The target is an Fe2+-dependent dioxygenase from Rhodospirillaceae: MGAMQKNDAFNTAAIPRRILSPIFSAYAKGDEYKQHVDAAMMGPYPGMRTDLSITIFLNDPSAYNGGELVLESPFGENVFKLPPGSAILYPTHFVHRVNKVTKGRRIAAVTWVESMVSDPYKREILNDLGSAMTQLISQKGDMKVIRDLEKGRLNLLRMWATT

The starting binder is a nanobody, numbered sequentially along its chain: QVQLQESGGGLVQAGGSLRLSCAASGRTSLIARMGWFRQAPGKEREFVAAIYWSDGSSYDADSVKGRFAISRDNAKNTVYLQMNSLKPEDTAVYYCAAKESALILVLTEPLDYWGQGTQVTVSS

The site is a largely hydrophobic patch of target strands, flanked by helices. The binder's CDR3 lies along one strand, with its Leu105 and Leu107 making backbone hydrogen bonds to target Leu89 and Ala87. Binder Leu103, Ile104 and Val106 cover a surface that includes target Phe75, Phe80, Tyr90 and Phe94, while binder Ser101 reaches Glu124 on a target helix. CDR1 rests against target Asn78 and Phe80.

Nothing here is measured experimentally; structures and binding effects alike are computational predictions. Each mutant is made from, and compared with, the best design so far, which I call the parent.

Together, p.Glu100Leu and p.Leu105Met in CDR3 are predicted to render the binder more potent. Met105 keeps the backbone bond to target Leu89, but packs against Ala13 on a target helix, and binder Leu107 takes over the packing on Leu89. Position 100 has no stable contact before or after. Methionine's longer, flexible side chain may suit this gap, although the credit cannot be divided. Both changes carry forward.

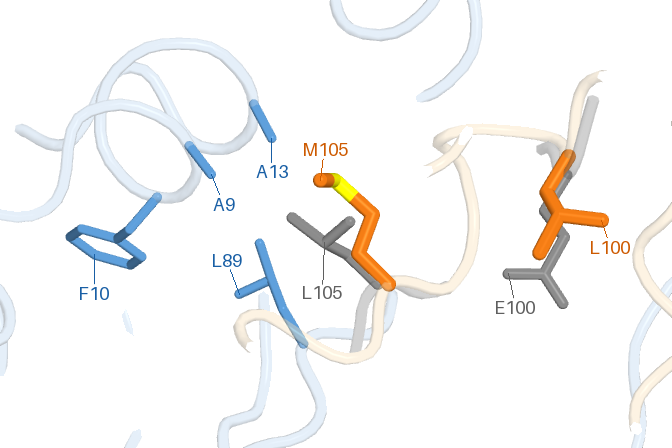
The p.Leu105Met and p.Glu100Leu changes with target Ala9, Phe10, Ala13 and Leu89; in close-ups, old side chains are gray, new ones orange and target residues blue. The close-ups each come from a single predicted structure, whose polar contacts are dashed; the description keeps to bonds found in a majority of the models.

In the model, p.Leu103Ile leaves the binder about as potent as the parent. Isoleucine holds on to target Phe75, Pro91 and Phe94, trading Pro74 for Tyr121 and Glu124, while binder Ser101 slips off Phe75. This hydrophobic patch seems to accept either branching pattern, and the parent stays.

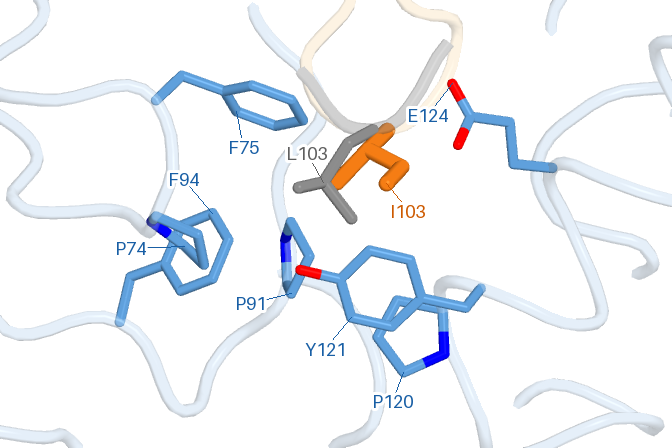
The p.Leu103Ile change among target Pro74, Phe75, Pro91, Phe94, Tyr121 and Glu124.

With p.Leu103Asp in place, predicted binding is weaker than for the parent. The leucine's packing on target Pro74, Phe75, Pro91 and Phe94 disappears, and a carboxylate now sits near target Glu124. Binder Ser101 also loses its hold on Phe75 and Glu124. Lost hydrophobic contact and charge repulsion probably both contribute.

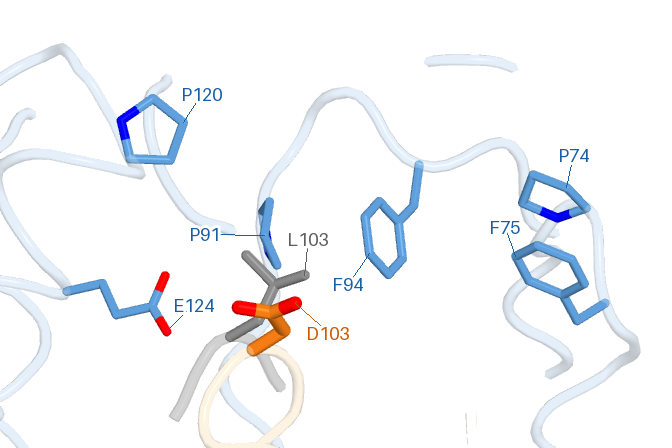
The p.Leu103Asp change with target Phe75, Pro91, Phe94 and Glu124.

The pair p.Leu100Arg and p.Met105Leu is computed to make the binder less potent. Position 105 leaves target Ala13 and returns to packing on Leu89, which binder Leu107 gives up. Arg100, like the leucine, finds no lasting partner. This fits a preference for methionine at 105, but position 100 has again changed alongside it.

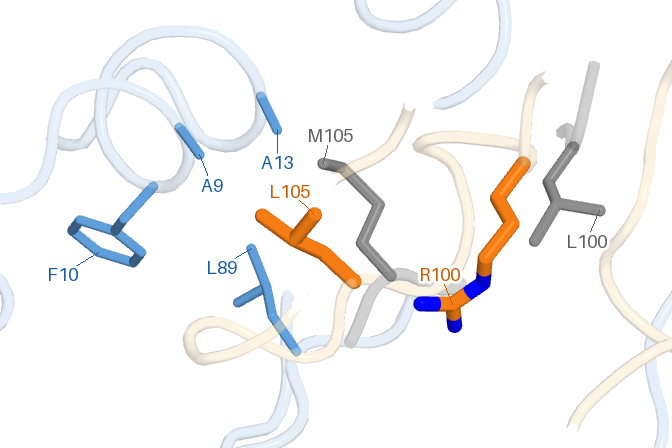
The p.Met105Leu and p.Leu100Arg changes, with target Ala9, Phe10, Ala13 and Leu89.

Combining p.Ser101Val with p.Leu111Glu is expected to leave potency about equal to the parent's. Val101 still lies against target Phe75 but cannot make serine's hydrogen bond to Glu124, and position 111 only grazes target Asn127 either way. That hydrogen bond may be worth little, or new packing, such as binder Ile104 on target Phe75, may compensate. Neither change is kept.

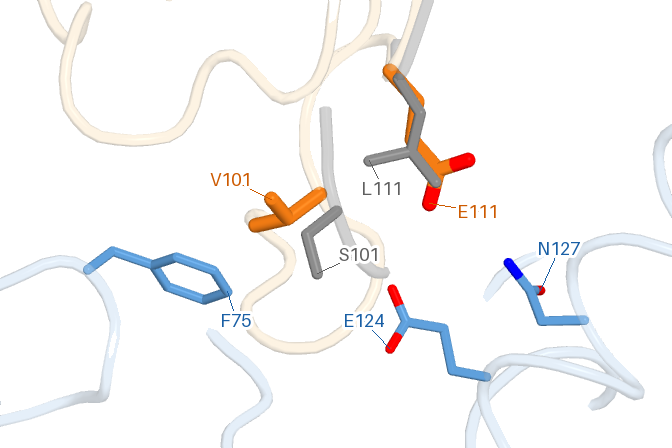
The p.Ser101Val and p.Leu111Glu changes with target Phe75, Glu124 and Asn127.

With p.Ala102His and p.Leu103Tyr, modelled binding is weaker than the parent's. His102 meets target Asn127 as alanine does. Tyr103, however, gives up the leucine's packing and merely brushes target Leu89, Tyr90, Pro91 and Pro120, while binder Ser101 loses its contacts. I suspect the ring is too bulky here, though the histidine may share the blame.

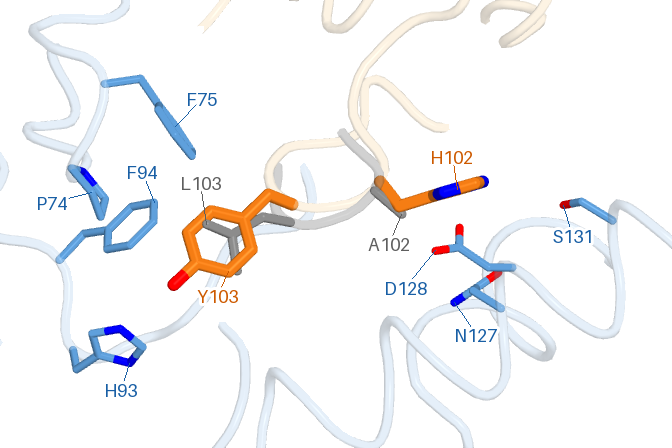
The p.Leu103Tyr and p.Ala102His changes with target Pro74, Phe75, Phe94 and Asn127.

The changes p.Leu30Glu and p.Ile104Ala are predicted to render the binder far less potent. In the parent, Ile104 nestles among target Leu71, Phe80, Ile88, Tyr90 and Phe94; alanine reaches only Tyr90. In CDR1, position 30 moves from target Phe75 to Asn78 as it gains a charge. Emptying the hydrophobic pocket is the likelier cause, but it is not tested alone.

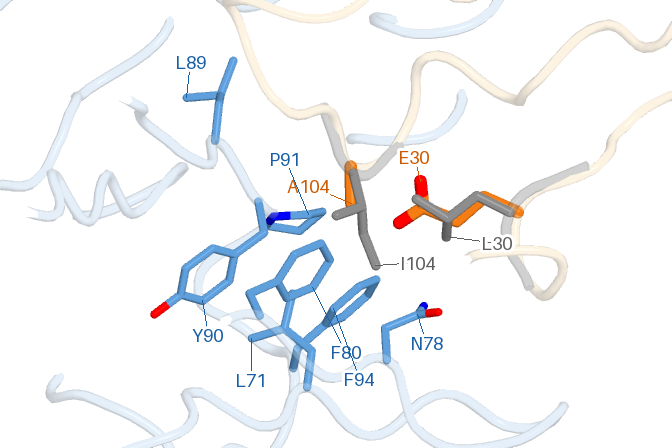
The p.Ile104Ala and p.Leu30Glu changes with target Leu71, Asn78, Phe80, Tyr90 and Phe94.

By the calculation, p.Ser29Met with p.Met105Tyr lowers potency relative to the parent. Met29 forfeits serine's hydrogen bond to target Asn78 and only skims the surface nearby. Tyr105 keeps the backbone bond to target Leu89 and the contact with Ala13, and adds Ala9. The lost polar contact in CDR1 could explain the result, as could a cost of fitting tyrosine that the contacts do not reveal.

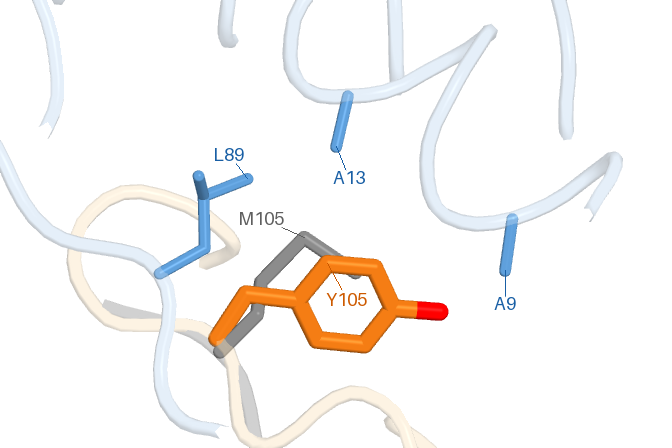
The p.Met105Tyr change beside target Ala9, Ala13 and Leu89.

With p.Leu30Val and p.Ile104Thr in place, predicted binding is far weaker than for the parent. Val30 still touches target Phe75, although neighbouring Ser29 loses its bond to target Asn78. Thr104 retains target Ile88 and Tyr90 but loses Leu71, Phe80 and Phe94. Threonine is branched like isoleucine, yet shorter and polar, which again suggests that this pocket needs hydrophobic bulk.

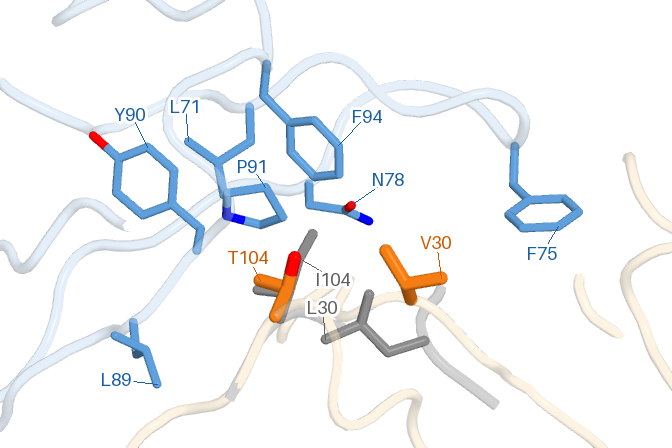
The p.Ile104Thr and p.Leu30Val changes with target Leu71, Phe75, Asn78, Tyr90 and Phe94.

On its own, p.Leu107Pro makes the binder far less potent in the prediction. The parent's leucine lies against target Phe10, Ala87 and Leu89 and pairs its backbone with Ala87. The mutant cannot be placed reliably, so there are no new contacts to read. Proline lacks an amide hydrogen and constrains the backbone, so it plausibly breaks the strand pairing as well as removing leucine's packing.

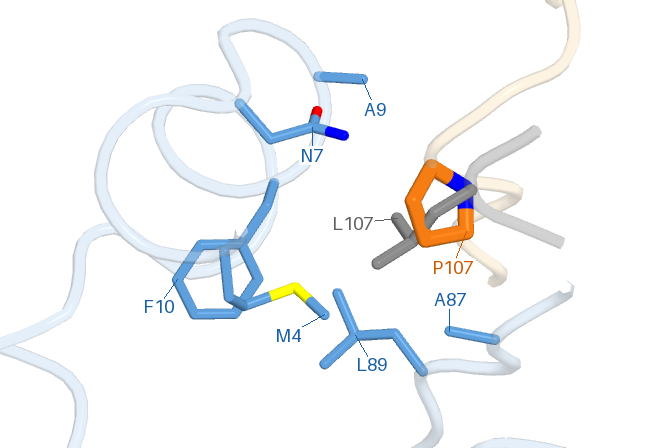
The p.Leu107Pro mutant laid onto the parent's pose, with target Met4, Phe10, Ala87 and Leu89.

Likewise in CDR3, p.Leu103Pro with p.Leu107Gln is expected to render the binder far less potent than the parent. Again no trustworthy pose emerges. Both ends of the hydrophobic stretch lose a leucine, one from around target Phe75 and Phe94, the other from target Phe10 and Leu89. Either a rigid proline or a polar glutamine might be enough to do the damage.

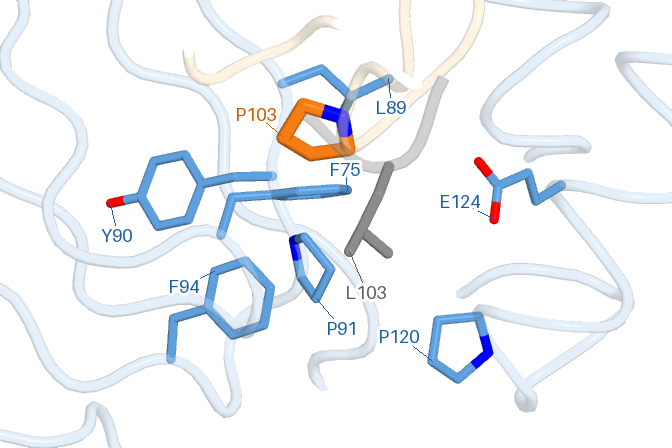
The p.Leu103Pro change, laid onto the parent's pose, with target Phe75, Pro91 and Phe94.

With p.Ser101Asn and p.Leu107Phe, computed binding is far weaker than the parent's. The complex is too uncertain for contacts to explain why. Phenylalanine is hydrophobic, so if position 107 is responsible, the space by target Phe10 and Leu89 may select for shape too. Asparagine, replacing a serine that bonds to target Glu124, could also contribute.

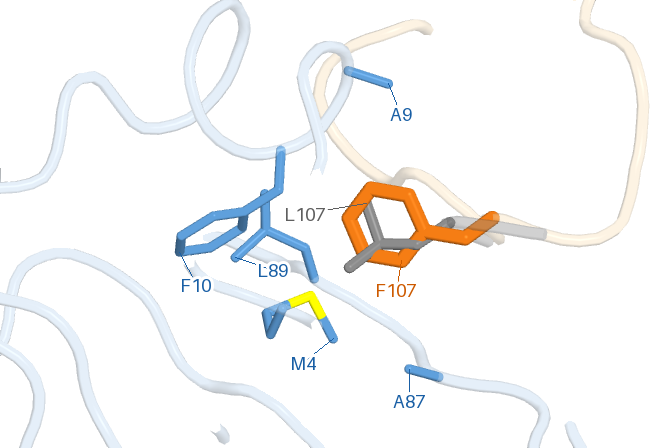
The p.Leu107Phe change with target Met4, Phe10, Ala87 and Leu89.

The single change p.Ser101Arg is predicted to render the binder more potent. Arginine keeps the contact with target Phe75, lies along Glu124 and replaces serine's hydrogen bond to it with a salt bridge. Binder Leu103 meanwhile exchanges target Pro74 for Pro120 and Tyr121. A long aliphatic stem with a positive tip seems well matched to an aromatic ring beside an acid. This mutant becomes the parent.

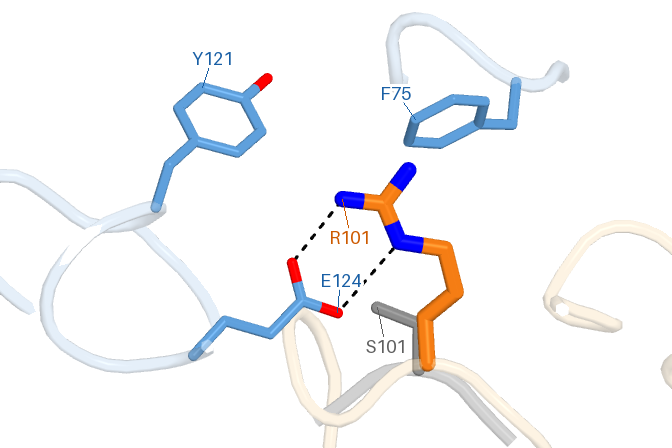
The p.Ser101Arg change with target Phe75, Tyr121 and Glu124.

Relative to this new parent, p.Leu30Val with p.Ala102Leu leaves the binder far less potent in the model. Val30 hardly reaches target Asn78, where the leucine now packs. Leu102 keeps alanine's backbone bond to target Glu124 and its contact with Asn127, and adds packing on Ala13 and Glu124. The contacts do not explain so large a loss; crowding at 102 or a loosened CDR1 is possible.

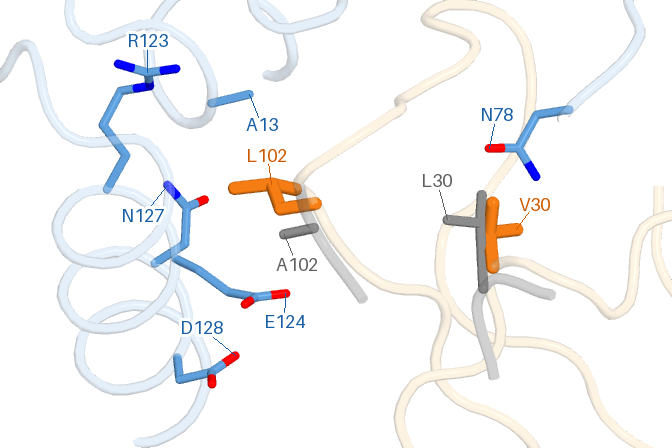
The p.Ala102Leu and p.Leu30Val changes with target Ala13, Asn78, Glu124 and Asn127.

With p.Arg27Lys and p.Arg101Asn in place, predicted binding is far weaker than for the parent. Lys27 preserves CDR1's packing on target Phe80 and adds a hydrogen bond to the Val79 backbone. Asn101 still touches target Phe75, but the salt bridge is gone, and binder Ala102 lets go of target Glu124 and Asn127. The losses cluster around 101, suggesting that a short, neutral amide cannot stand in for arginine.

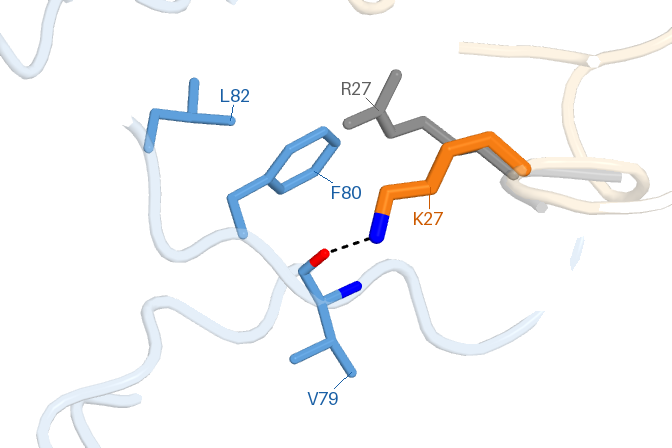
The p.Arg27Lys change beside target Val79, Phe80 and Leu82.

Together, p.Ser29Asn and p.Lys99Arg are predicted to make the binder more potent. Asn29 trades the hydrogen bond to target Asn78 for one to the Glu77 backbone, and settles against Phe75 and Gly76. Where Lys99 has no steady partner, Arg99 forms a salt bridge with target Asp128 and a hydrogen bond to Ser131, perhaps because its guanidinium offers more reach and more donors. Binder Arg27 also gains a bond to the target Val79 backbone. Either change could drive the gain, and both are kept.

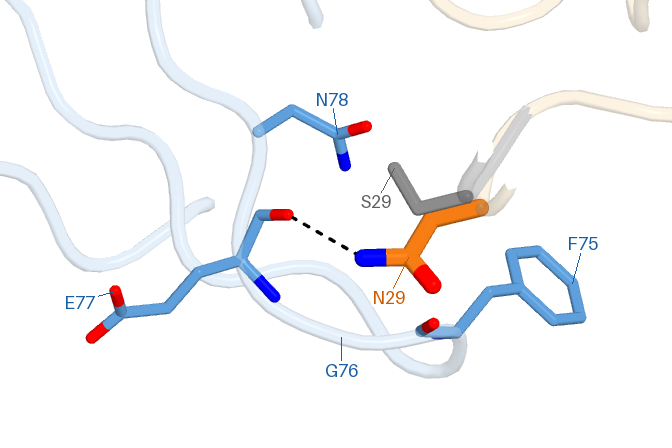
The p.Ser29Asn change with target Phe75, Gly76, Glu77 and Asn78.

That mutant is the best design overall, combining p.Ser29Asn, p.Lys99Arg, p.Glu100Leu, p.Ser101Arg and p.Leu105Met: QVQLQESGGGLVQAGGSLRLSCAASGRTNLIARMGWFRQAPGKEREFVAAIYWSDGSSYDADSVKGRFAISRDNAKNTVYLQMNSLKPEDTAVYYCAARLRALIMVLTEPLDYWGQGTQVTVSS

It is predicted to bind far better than the starting nanobody, and its interface is modelled with moderate confidence.

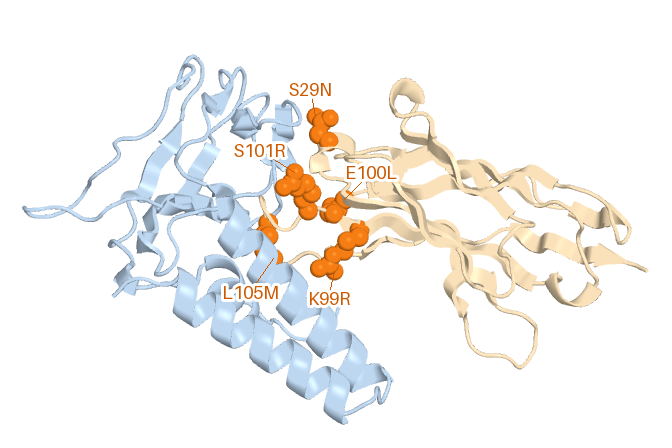
The final complex, with the target pale blue, the binder pale orange and side chains that differ from the start as orange spheres.

For this target, the predictions favor a hydrophobic CDR3 stretch whose backbone pairs with target Ala87 and Leu89. On the binder, that means leucine or isoleucine at 103, a pocket-filling isoleucine at 104 and leucine at 107, with methionine at 105 favored in company with Leu100. Beside this core they favor positive charge facing the target's acidic helix: arginine at 101 for Glu124, the one gain traced to a single change, and probably arginine at 99 for Asp128. In CDR1, they lean toward a small hydrogen-bonding residue at 29 and leucine at 30.

The clearest things to avoid in the binder are aspartate at 103 and proline at 107. Paired changes argue, less directly, against a small or polar residue at 104, extra bulk at 102, tyrosine or proline at 103, glutamine or phenylalanine at 107, and asparagine at 101.